Reading a nanobody interface on a DUF4829 domain, one mutant at a time

The target is a DUF4829 domain-containing protein from Clostridiaceae, and the binder is a nanobody.

Target sequence: MFTGCTLTGLWYDGEISRKQADEWAEQYEAKEALVLLSNFDVDASGGDGSLNPNSTYTDWNWILVRNSDSEAWTLKTWGY
Starting nanobody: EVQLVESGGGLVQAGGSLRLSCVASGITVRTAIMAWYRQPPGNERDWVATIFGDYIIYADSVKGRFTVSRDNAKNTLYLQMNSLEPEDTATYYCWDIRRDIWGQGTLVTVSS

This is the structural model for those sequences.
């Protein structure tokens, strides 16, 4: 998580996740991908300078992948 | 059928510790995306922590005081709560985020 950011929620939206999942799975050469969504608040520092200070970001994606139903999820990337 | 059952709640004095359990059936906690949420009396549910794979993400209000863990052999998720404060008073729920399945909750009351 970026320095100076406070994560306020992390959730799953099936419609949003399914719209992107096949493309992410192909990109990471995985059998399955899943998208989580998050909201976070940014303090006056703007993270490490890469984010808008004193702002709230919504629907920030977390991209998880795995290669079978018996494996745990791995986080590959996040962002928009 | 998927079912989550929380336990371990109770009355504890400020500064104390408590460990909550969430026993799962019908799903495997190791491969699930699980969360702890809490609902203070008269308020909305607040996110506490999320766990998937080797990743555990905590809300700032509980970082350093709460620890999430799993016992895969018992298919159980735990929340270890230390340095409890009255503001931690709430009903605590475990949640399977992807399946949108909640436990019934366990009440934690922290007295001064």
């Amino acid at each position: 998580m970026f320095t100076g950011c406070t994560l306020t929620g992390l959730w799953y939206d099936g419609e949003i996740s399914r719209k992107q999942a096949d493309e992410w799975a192909e990109q990471y050469e995985a059998k399955e991908a899943l998208v989580l969504l998050s909201n976070f608040d940014v303090d006056a520092s703007g993270g490490d300078g890469s984010l808008n200070p004193n702002s709230t970001y919504t629907d920030w994606n977390w991209i998880l992948v795995r290669n079978s139903d018996s494996e745990a999820w791995t986080l590959k990337t996040w962002g928009y | 059928e998927v079912q989550l059952v929380e336990s371990g709640g109770g009355l504890v004095q400020a500064g104390g510790s408590l460990r909550l359990s969430c026993v799962a059936s019908g799903i495997t906690v190791r491969t699930a995306i699980m969360a702890w949420y809490r609902q203070p009396p008269g308020n909305e549910r607040d996110w506490v922590a999320t766990i998937f794979g080797d990743y555990i993400i905590y809300a700032d209000s509980v970082k350093g005081r709460f620890t999430v863990s799993r016992d895969n052999a018992k298919n159980t998720l735990y929340l270890q709560m230390n340095s409890l404060e009255p503001e931690d008073t709430a009903t605590y729920y475990c949640w399977d985020i992807r399946r949108d399945i909640w436990g019934q909750g366990t009440l934690v009351t922290v007295s001064s």

The structures and binding effects described here are all computed predictions; none has been measured. Residues are numbered sequentially along each chain shown.

The first mutant carries two changes in the nanobody, F52->M in CDR2 and R98->P in CDR3. It is predicted to bind much worse, so neither change is kept. In the starting design, F52 lies against the target's L36, L64 and L75, while R98 touches Y12 and L34, forms a salt bridge with E32 and sits near the like-charged R66. The model finds no reliable placement for the mutant, so its new contacts can't be read. Proline can't replace arginine's charge, which may contribute, but the two changes aren't separated.

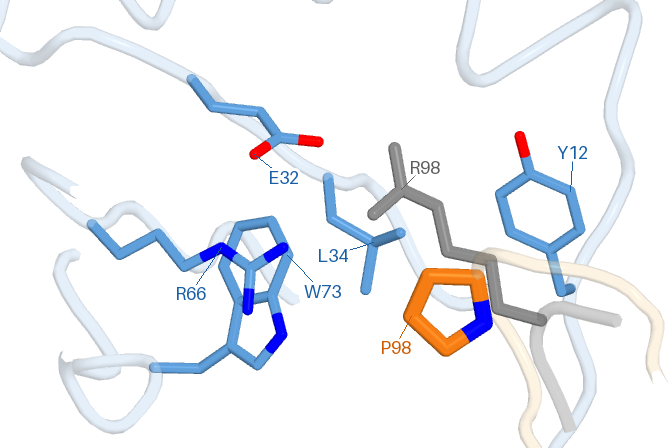
R98->P in CDR3, near target residues Y12, E32, L34, R66 and W73; the old side chain is gray, the new one orange and the target's residues blue. These views use one predicted model apiece and draw its polar contacts as dashes; the text follows the consensus of the predictions, so the two can differ.

The second mutant, again built on the starting design, combines A59->V, at the end of CDR2, with R98->V. It is predicted to bind better, and both changes carry forward into the running best. Residue 59 stays at the edge of the target's L7 either way. V98 gives up the salt bridge with E32 and the contact with L34 but keeps Y12. Nearby, I57 gains L7, and T31 gains a backbone hydrogen bond to R66. Valine also removes a positive charge from the neighborhood of R66, which may help offset the lost salt bridge.

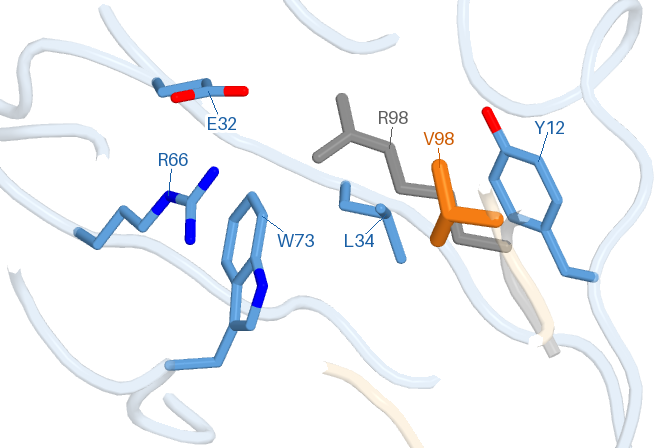
R98->V in CDR3, with target residues Y12, E32, L34, R66 and W73.

Next come T31->I in CDR1 and G53->P in CDR2. By the model, this mutant is far less likely to bind, and the running best stays as it is. T31 lies against S70 and E71 in a target loop, and its backbone hydrogen-bonds to R66 and W73. G53 only grazes A72 and W73. The mutant has no dependable predicted pose, so the fate of these contacts is unknown. Isoleucine does lose threonine's polar group, but the contacts can't say which change does the harm.

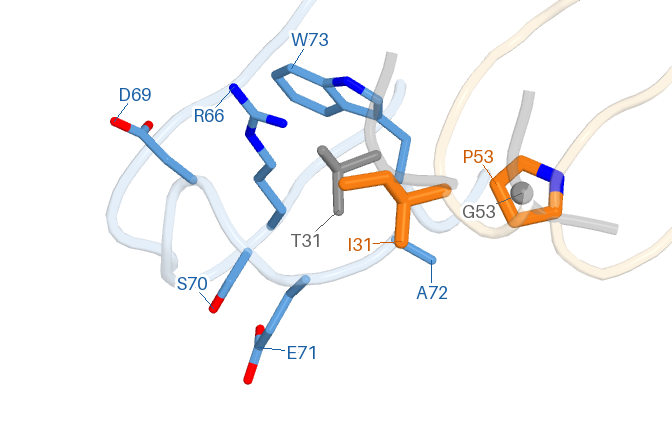
T31->I and G53->P, near target residues R66, D69, S70, E71, A72 and W73.

The following mutant pairs R30->P in CDR1 with I97->H in CDR3. Predicted affinity falls, and neither change is adopted. The side chain of R30 hydrogen-bonds to the backbone of the target's S70; P30 merely brushes A72. H97 keeps I97's contact with Y12 and adds L34, but neighboring V98 loses Y12. There are gains too: F52 reaches W73, V59 reaches T8, and D60 forms a backbone-to-backbone hydrogen bond with L7. Proline's lack of a polar side chain probably costs something at position 30, though H97 may share the blame.

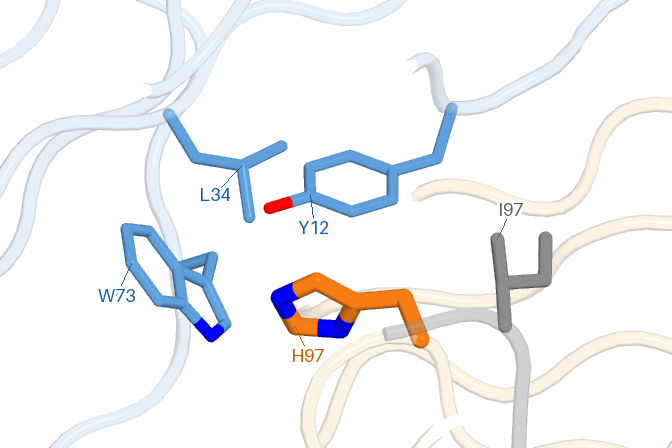
I97->H in CDR3, beside target residues Y12, L34 and W73.

Two CDR2 changes follow, F52->N and Y55->H. Together they are expected to make a much weaker binder, so the running best is unchanged. F52 had rested against L36, W62 and L64. N52 turns to W73 instead, touching it and hydrogen-bonding to its backbone through the side chain. Y55 had touched L75; H55 has no steady contact. T31 also loses its backbone hydrogen bonds to R66 and W73, and I33 loses L64, while Y37 gains a hydrogen bond to the backbone of L10. A small polar side chain is likely a poor substitute for phenylalanine among these hydrophobic residues.

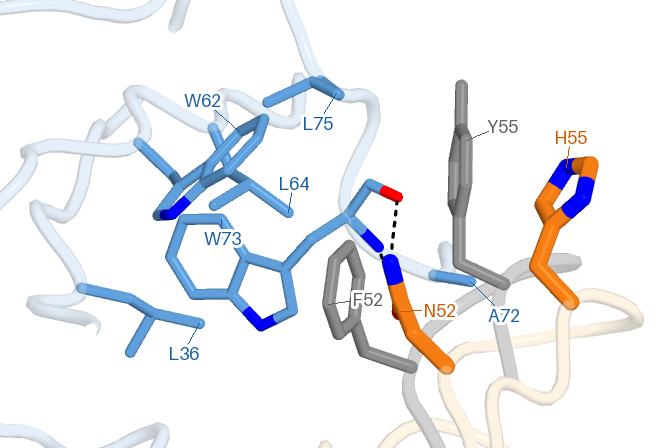
F52->N and Y55->H in CDR2, with target residues L36, W62, L64, A72, W73 and L75.

The next mutant brings tyrosine to two places, R30->Y in CDR1 and I57->Y in CDR2. It is predicted to bind better, and both changes join the running best. Y30 trades R30's hydrogen bond to the S70 backbone for contact with A72. Y57 keeps L7, L10 and W62 on the target's strands, losing only M1. Around them, F52 gains W73, and Y55 gains T74 plus a side-chain hydrogen bond to the backbone of L75. Tyrosine's aromatic ring probably suits the hydrophobic surroundings of position 57, but the pair leaves the credit undivided.

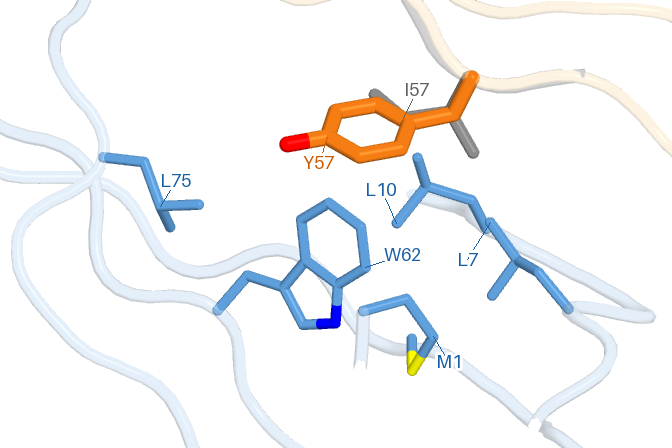
I57->Y in CDR2, among target residues M1, L7, L10, W62 and L75.

F52->H and Y55->W are tried together next, both in CDR2. The model expects a much weaker binder, and the running best remains in place. H52 still touches L64 and W73, as F52 did, and even adds a hydrogen bond to the W73 backbone. W55 keeps L75 but loses T74 and the hydrogen bond that Y55 makes to L75's backbone. Histidine is more polar than phenylalanine, a likely handicap here that the extra hydrogen bond doesn't repay. This pair alone can't settle how much W55 contributes.

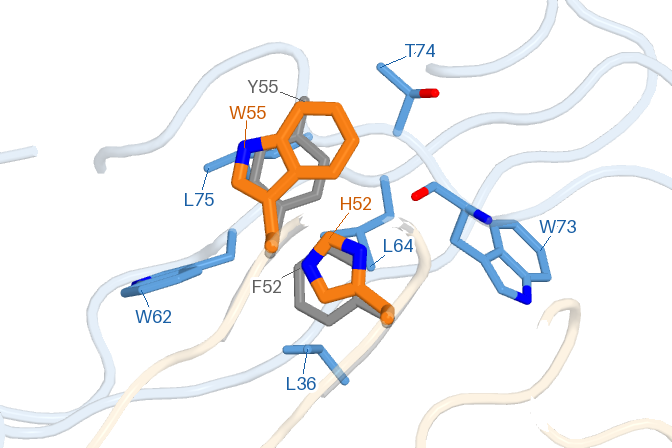
F52->H and Y55->W in CDR2, near target residues L36, W62, L64, W73, T74 and L75.

Now T50->V and G53->S, again both in CDR2. Predicted affinity falls, and neither change is kept. V50 still lies against the target's L10, and S53 still only skims A72 and W73. The visible differences are in their neighbors: W47 loses L10, F52 swaps W73 for W62, and Y55 loses T74. Serine is larger than glycine, so it may crowd this part of CDR2, but V50 could also be responsible.

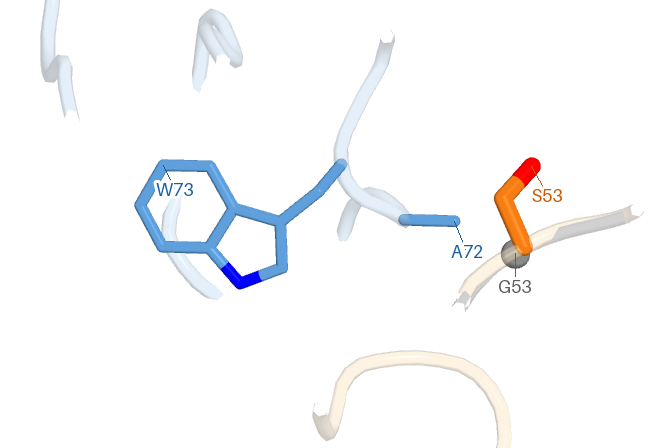
G53->S in CDR2, beside target residues A72 and W73.

The next mutant has Y58->P in CDR2 and W95->V in CDR3. It is more likely to bind, by the model, and both changes enter the running best. Neither works through a strong contact of its own: residue 58 only skirts L7 before and after, and residue 95 has no steady target contact in either form. Instead, V59 gains contact with T8, and D60 gains a backbone-to-backbone hydrogen bond with L7. Those neighboring gains may account for the improvement, but the contacts don't show which change brings them about.

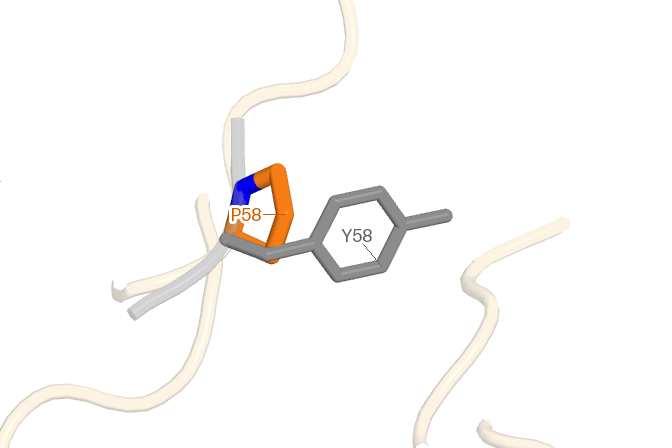
Y58->P in CDR2, with no target residue close enough to be drawn.

Y57->I, which undoes an earlier change, is then combined with V98->L. The pair is predicted to be harmless, with binding about the same, so the running best stays unchanged. I57 keeps L10 and W62 but loses L7. L98 retains V98's contacts with Y12 and L34 and adds W73. Both replacements are hydrophobic, which probably explains why these spots tolerate them, although a small loss at one could be hidden by a small gain at the other.

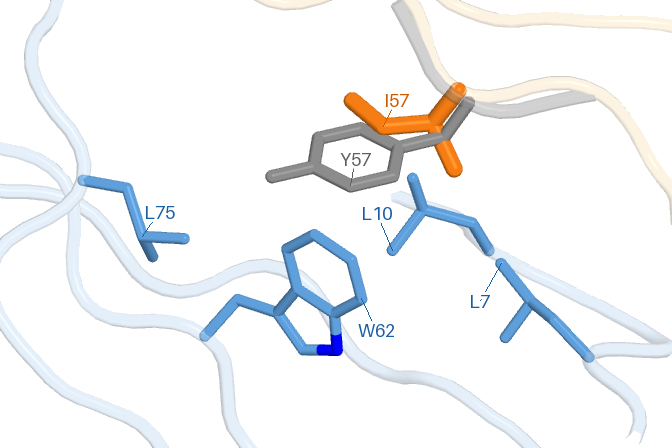
Y57->I in CDR2, with target residues L7, L10, W62 and L75.

Another pair joins CDR1 to CDR3: I33->R and V98->I. Together they are predicted to be very harmful, and the running best is retained. I33 rests against the target's L34 and W73, and V98 against Y12 and L34. With both changed, the model offers no trustworthy pose, so no new contacts can be claimed. Placing arginine's charge where isoleucine met hydrophobic residues is the likelier problem, since V98->I is a modest change, but that remains an inference.

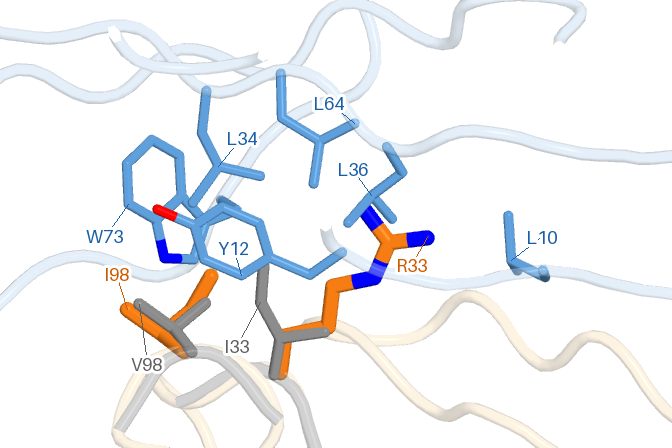
I33->R and V98->I laid onto the earlier design's pose, near target residues L10, Y12, L34, L36, L64 and W73.

The next mutant joins Y55->L in CDR2 to I97->F in CDR3. It is expected to be a weaker binder, and neither change is taken up. L55 loses tyrosine's contact with T74 and its hydrogen bond to the backbone of L75, retaining only a marginal touch on L75. F97 swaps Y12 for L10, W11 and L36, and Y57 loses L10. The added phenylalanine contacts evidently don't rescue the pair. Leucine can't form tyrosine's side-chain hydrogen bond, which may matter, but F97 could be at fault as well.

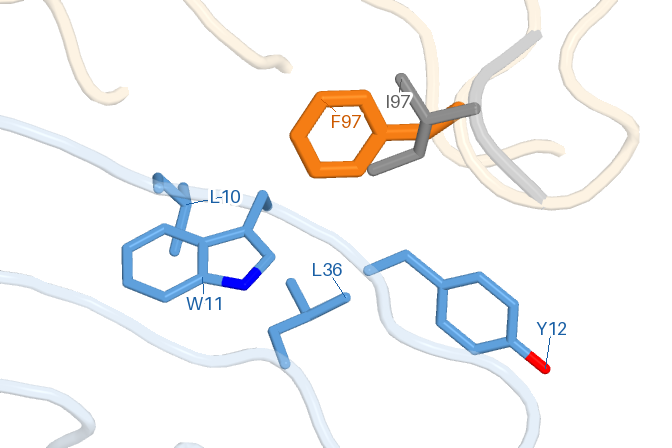
I97->F in CDR3, among target residues L10, W11, Y12 and L36.

G53->D and V98->F come next, in CDR2 and CDR3. Predicted affinity falls sharply, and the running best holds. F98 keeps the same partners as V98, Y12 and L34. D53 moves from the edge of A72 to the edges of W73 and T74. Meanwhile F52 loses W73, and Y55 loses L75 along with its hydrogen bond there. Aspartate adds bulk and negative charge where glycine had neither, which may disturb these neighbors, but the larger ring at 98 can't be cleared.

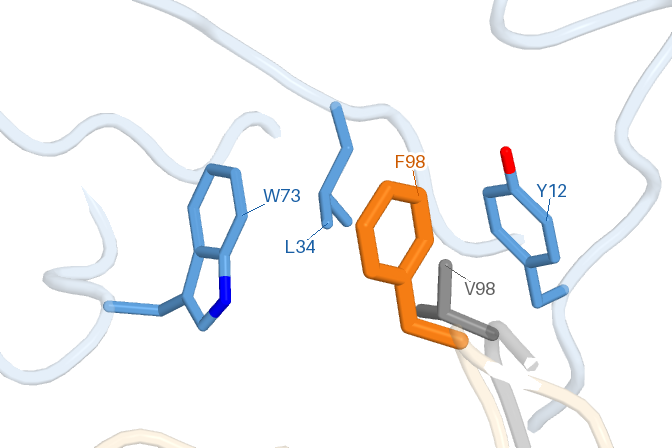
V98->F in CDR3, beside target residues Y12, L34 and W73.

Y55->L returns, this time with Y57->D. The mutant is predicted to bind worse, so both changes are dropped. L55 again has only a glancing touch on L75. D57 keeps L7 but loses L10 and W62, and nearby V59 loses T8 while D60 loses its backbone hydrogen bond with L7. I33 gains L36 and I97 gains W11, without making up the difference. A negative charge probably fits poorly beside L10 and W62, though L55 is again part of the pair.

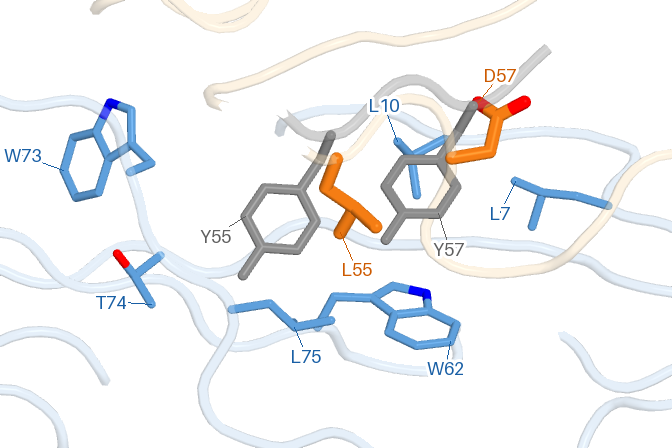
Y57->D and Y55->L in CDR2, near target residues L7, L10, W62, W73, T74 and L75.

Two tyrosines become tryptophans in the next mutant, Y30->W and Y55->W. Binding is predicted to be about the same, and the running best stays put. W30 keeps the contact with A72. W55 keeps L75 but gives up T74 and the hydrogen bond to L75's backbone. Both sites appear to accept a larger aromatic side chain. This also throws light on the earlier pairing of F52->H with Y55->W: W55 is tolerated here, so H52 becomes the likelier cause of that large loss.

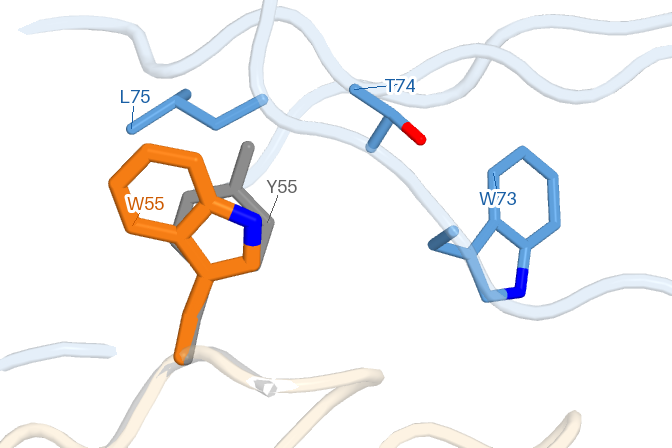
Y55->W in CDR2, with target residues W73, T74 and L75.

The same stretch of CDR2 then takes two polar changes, Y55->E and Y57->Q. The pair is predicted to be harmless, neither better nor worse to any clear degree, and the running best remains. E55 has no steady target contact, so tyrosine's contacts with T74 and L75 and its hydrogen bond are gone. Q57 keeps L10 and W62 but loses L7, while F52 gains L36. The contacts alone don't explain why so much can be lost at 55 without a penalty. Glutamine is at least uncharged, unlike the aspartate tried at 57.

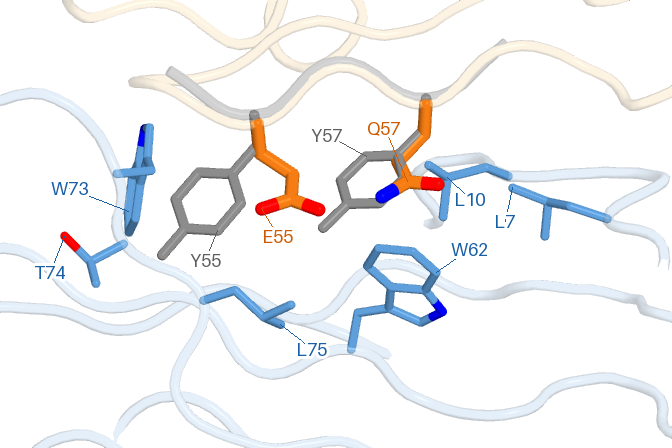
Y57->Q and Y55->E in CDR2, near target residues L7, L10, W62, W73, T74 and L75.

In CDR1, Y30->R restores the original arginine alongside I33->V. Predicted binding is essentially level, so the running best isn't replaced. R30 regains its side-chain hydrogen bond to the S70 backbone in place of Y30's contact with A72. V33 keeps W73 but loses L34, and F52 gains L36. Valine is smaller than isoleucine but still hydrophobic, which probably keeps the cost low.

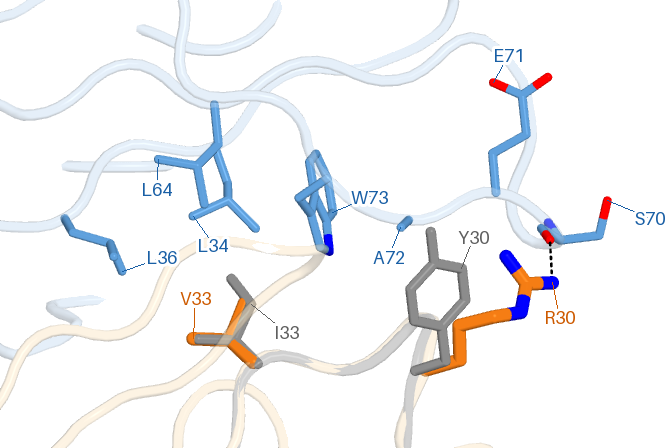
I33->V and Y30->R in CDR1, with target residues L34, L36, L64, S70, E71, A72 and W73.

Y30->R appears again, now with I97->T in CDR3. This mutant too is predicted to bind about as well as the running best, which stands. R30 makes the same hydrogen bond to the S70 backbone, and F52 again gains L36. T97 is reduced to a slight touch on Y12, where I97 had a fuller contact. The arginine's hydrogen bond may offset what tyrosine offers at 30, and the trimmed contact at 97 seems to cost little.

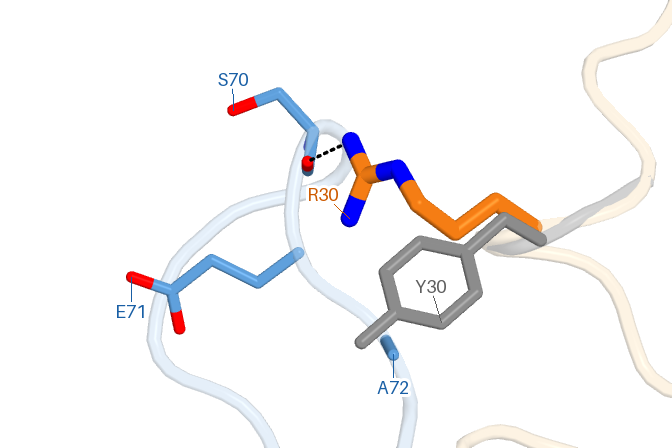
Y30->R in CDR1, beside target residues S70, E71 and A72.

V59->A and V95->W reverse two changes adopted earlier. Predicted affinity falls, and neither reversal is kept. A59 loses V59's contact with T8, and D60 loses its backbone hydrogen bond with L7. Residue 95 has no steady target contact as valine or as tryptophan. Alanine's smaller side chain plausibly explains the lost contact at 59, but an indirect effect of W95 can't be ruled out.

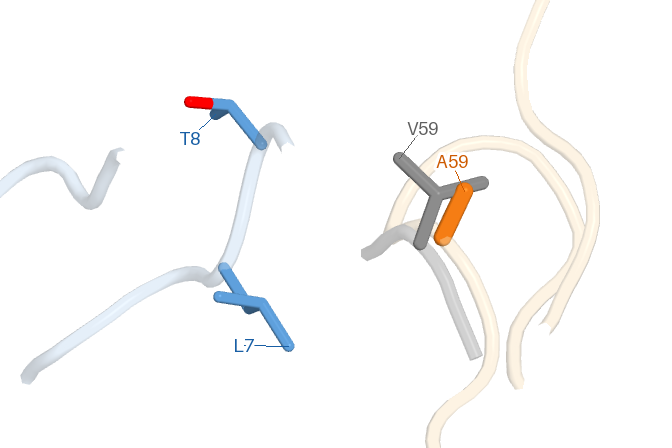
V59->A in CDR2, near target residues L7 and T8.

The overall best is therefore the design that adopted Y58->P and W95->V. Relative to the starting nanobody it carries R30->Y, I57->Y, Y58->P, A59->V, W95->V and R98->V, and it is predicted to bind far better.

Final nanobody: EVQLVESGGGLVQAGGSLRLSCVASGITVYTAIMAWYRQPPGNERDWVATIFGDYIYPVDSVKGRFTVSRDNAKNTLYLQMNSLEPEDTATYYCVDIVRDIWGQGTLVTVSS

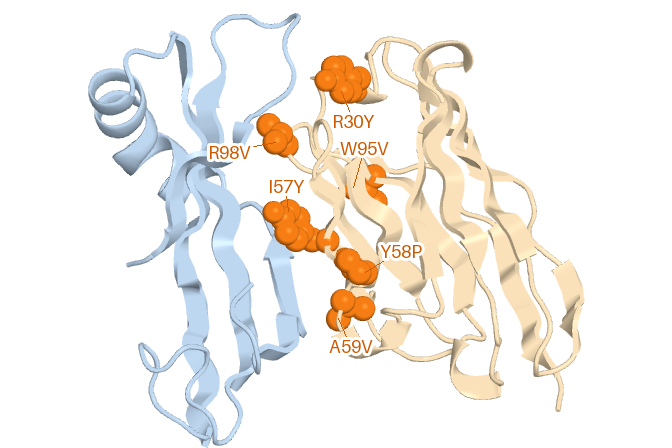
The whole final complex, with the target in pale blue, the nanobody in pale orange and the side chains that differ from the start as orange spheres.

What does this target want from a binder? The predictions favor a largely hydrophobic surface against its strands, bordered by a few hydrogen bonds. F52 is the clearest anchor, facing L64, W73 and L75 in the final design. Methionine, asparagine and histidine there all came with large predicted losses, and the histidine case is the best isolated. Keep the phenylalanine.

Position 33 favors a medium-sized hydrophobic side chain facing L34 and W73: isoleucine or valine serves, while arginine is a likely hazard. Position 57, beside L7, L10 and W62, accepts tyrosine, isoleucine and even glutamine, but aspartate is best avoided. At 98, valine or leucine suits Y12 and L34. The starting arginine's salt bridge with E32 proved dispensable in a mutant that improved overall, and proline, isoleucine and phenylalanine all appeared in much weaker pairs, without being isolated as the cause.

Position 30 is flexible: tyrosine or tryptophan can meet A72, and arginine can hydrogen-bond to the S70 backbone, but proline is doubtful. Position 55 is harder to read. Tyrosine, tryptophan and glutamate are tolerated, while both leucine pairs are weaker. At 97, isoleucine and threonine look acceptable; histidine and phenylalanine remain uncertain.

Some advice concerns residues with little direct contact. G53 is best left alone, since proline, serine and aspartate all came with losses, though always in company. T31 is also worth keeping for its contacts with S70 and E71 and its backbone hydrogen bond to R66. Valine at 59 is favored for its contact with T8, next to D60's backbone hydrogen bond with L7. Proline at 58 and valine at 95 belong to the best design, but their separate contributions remain unknown.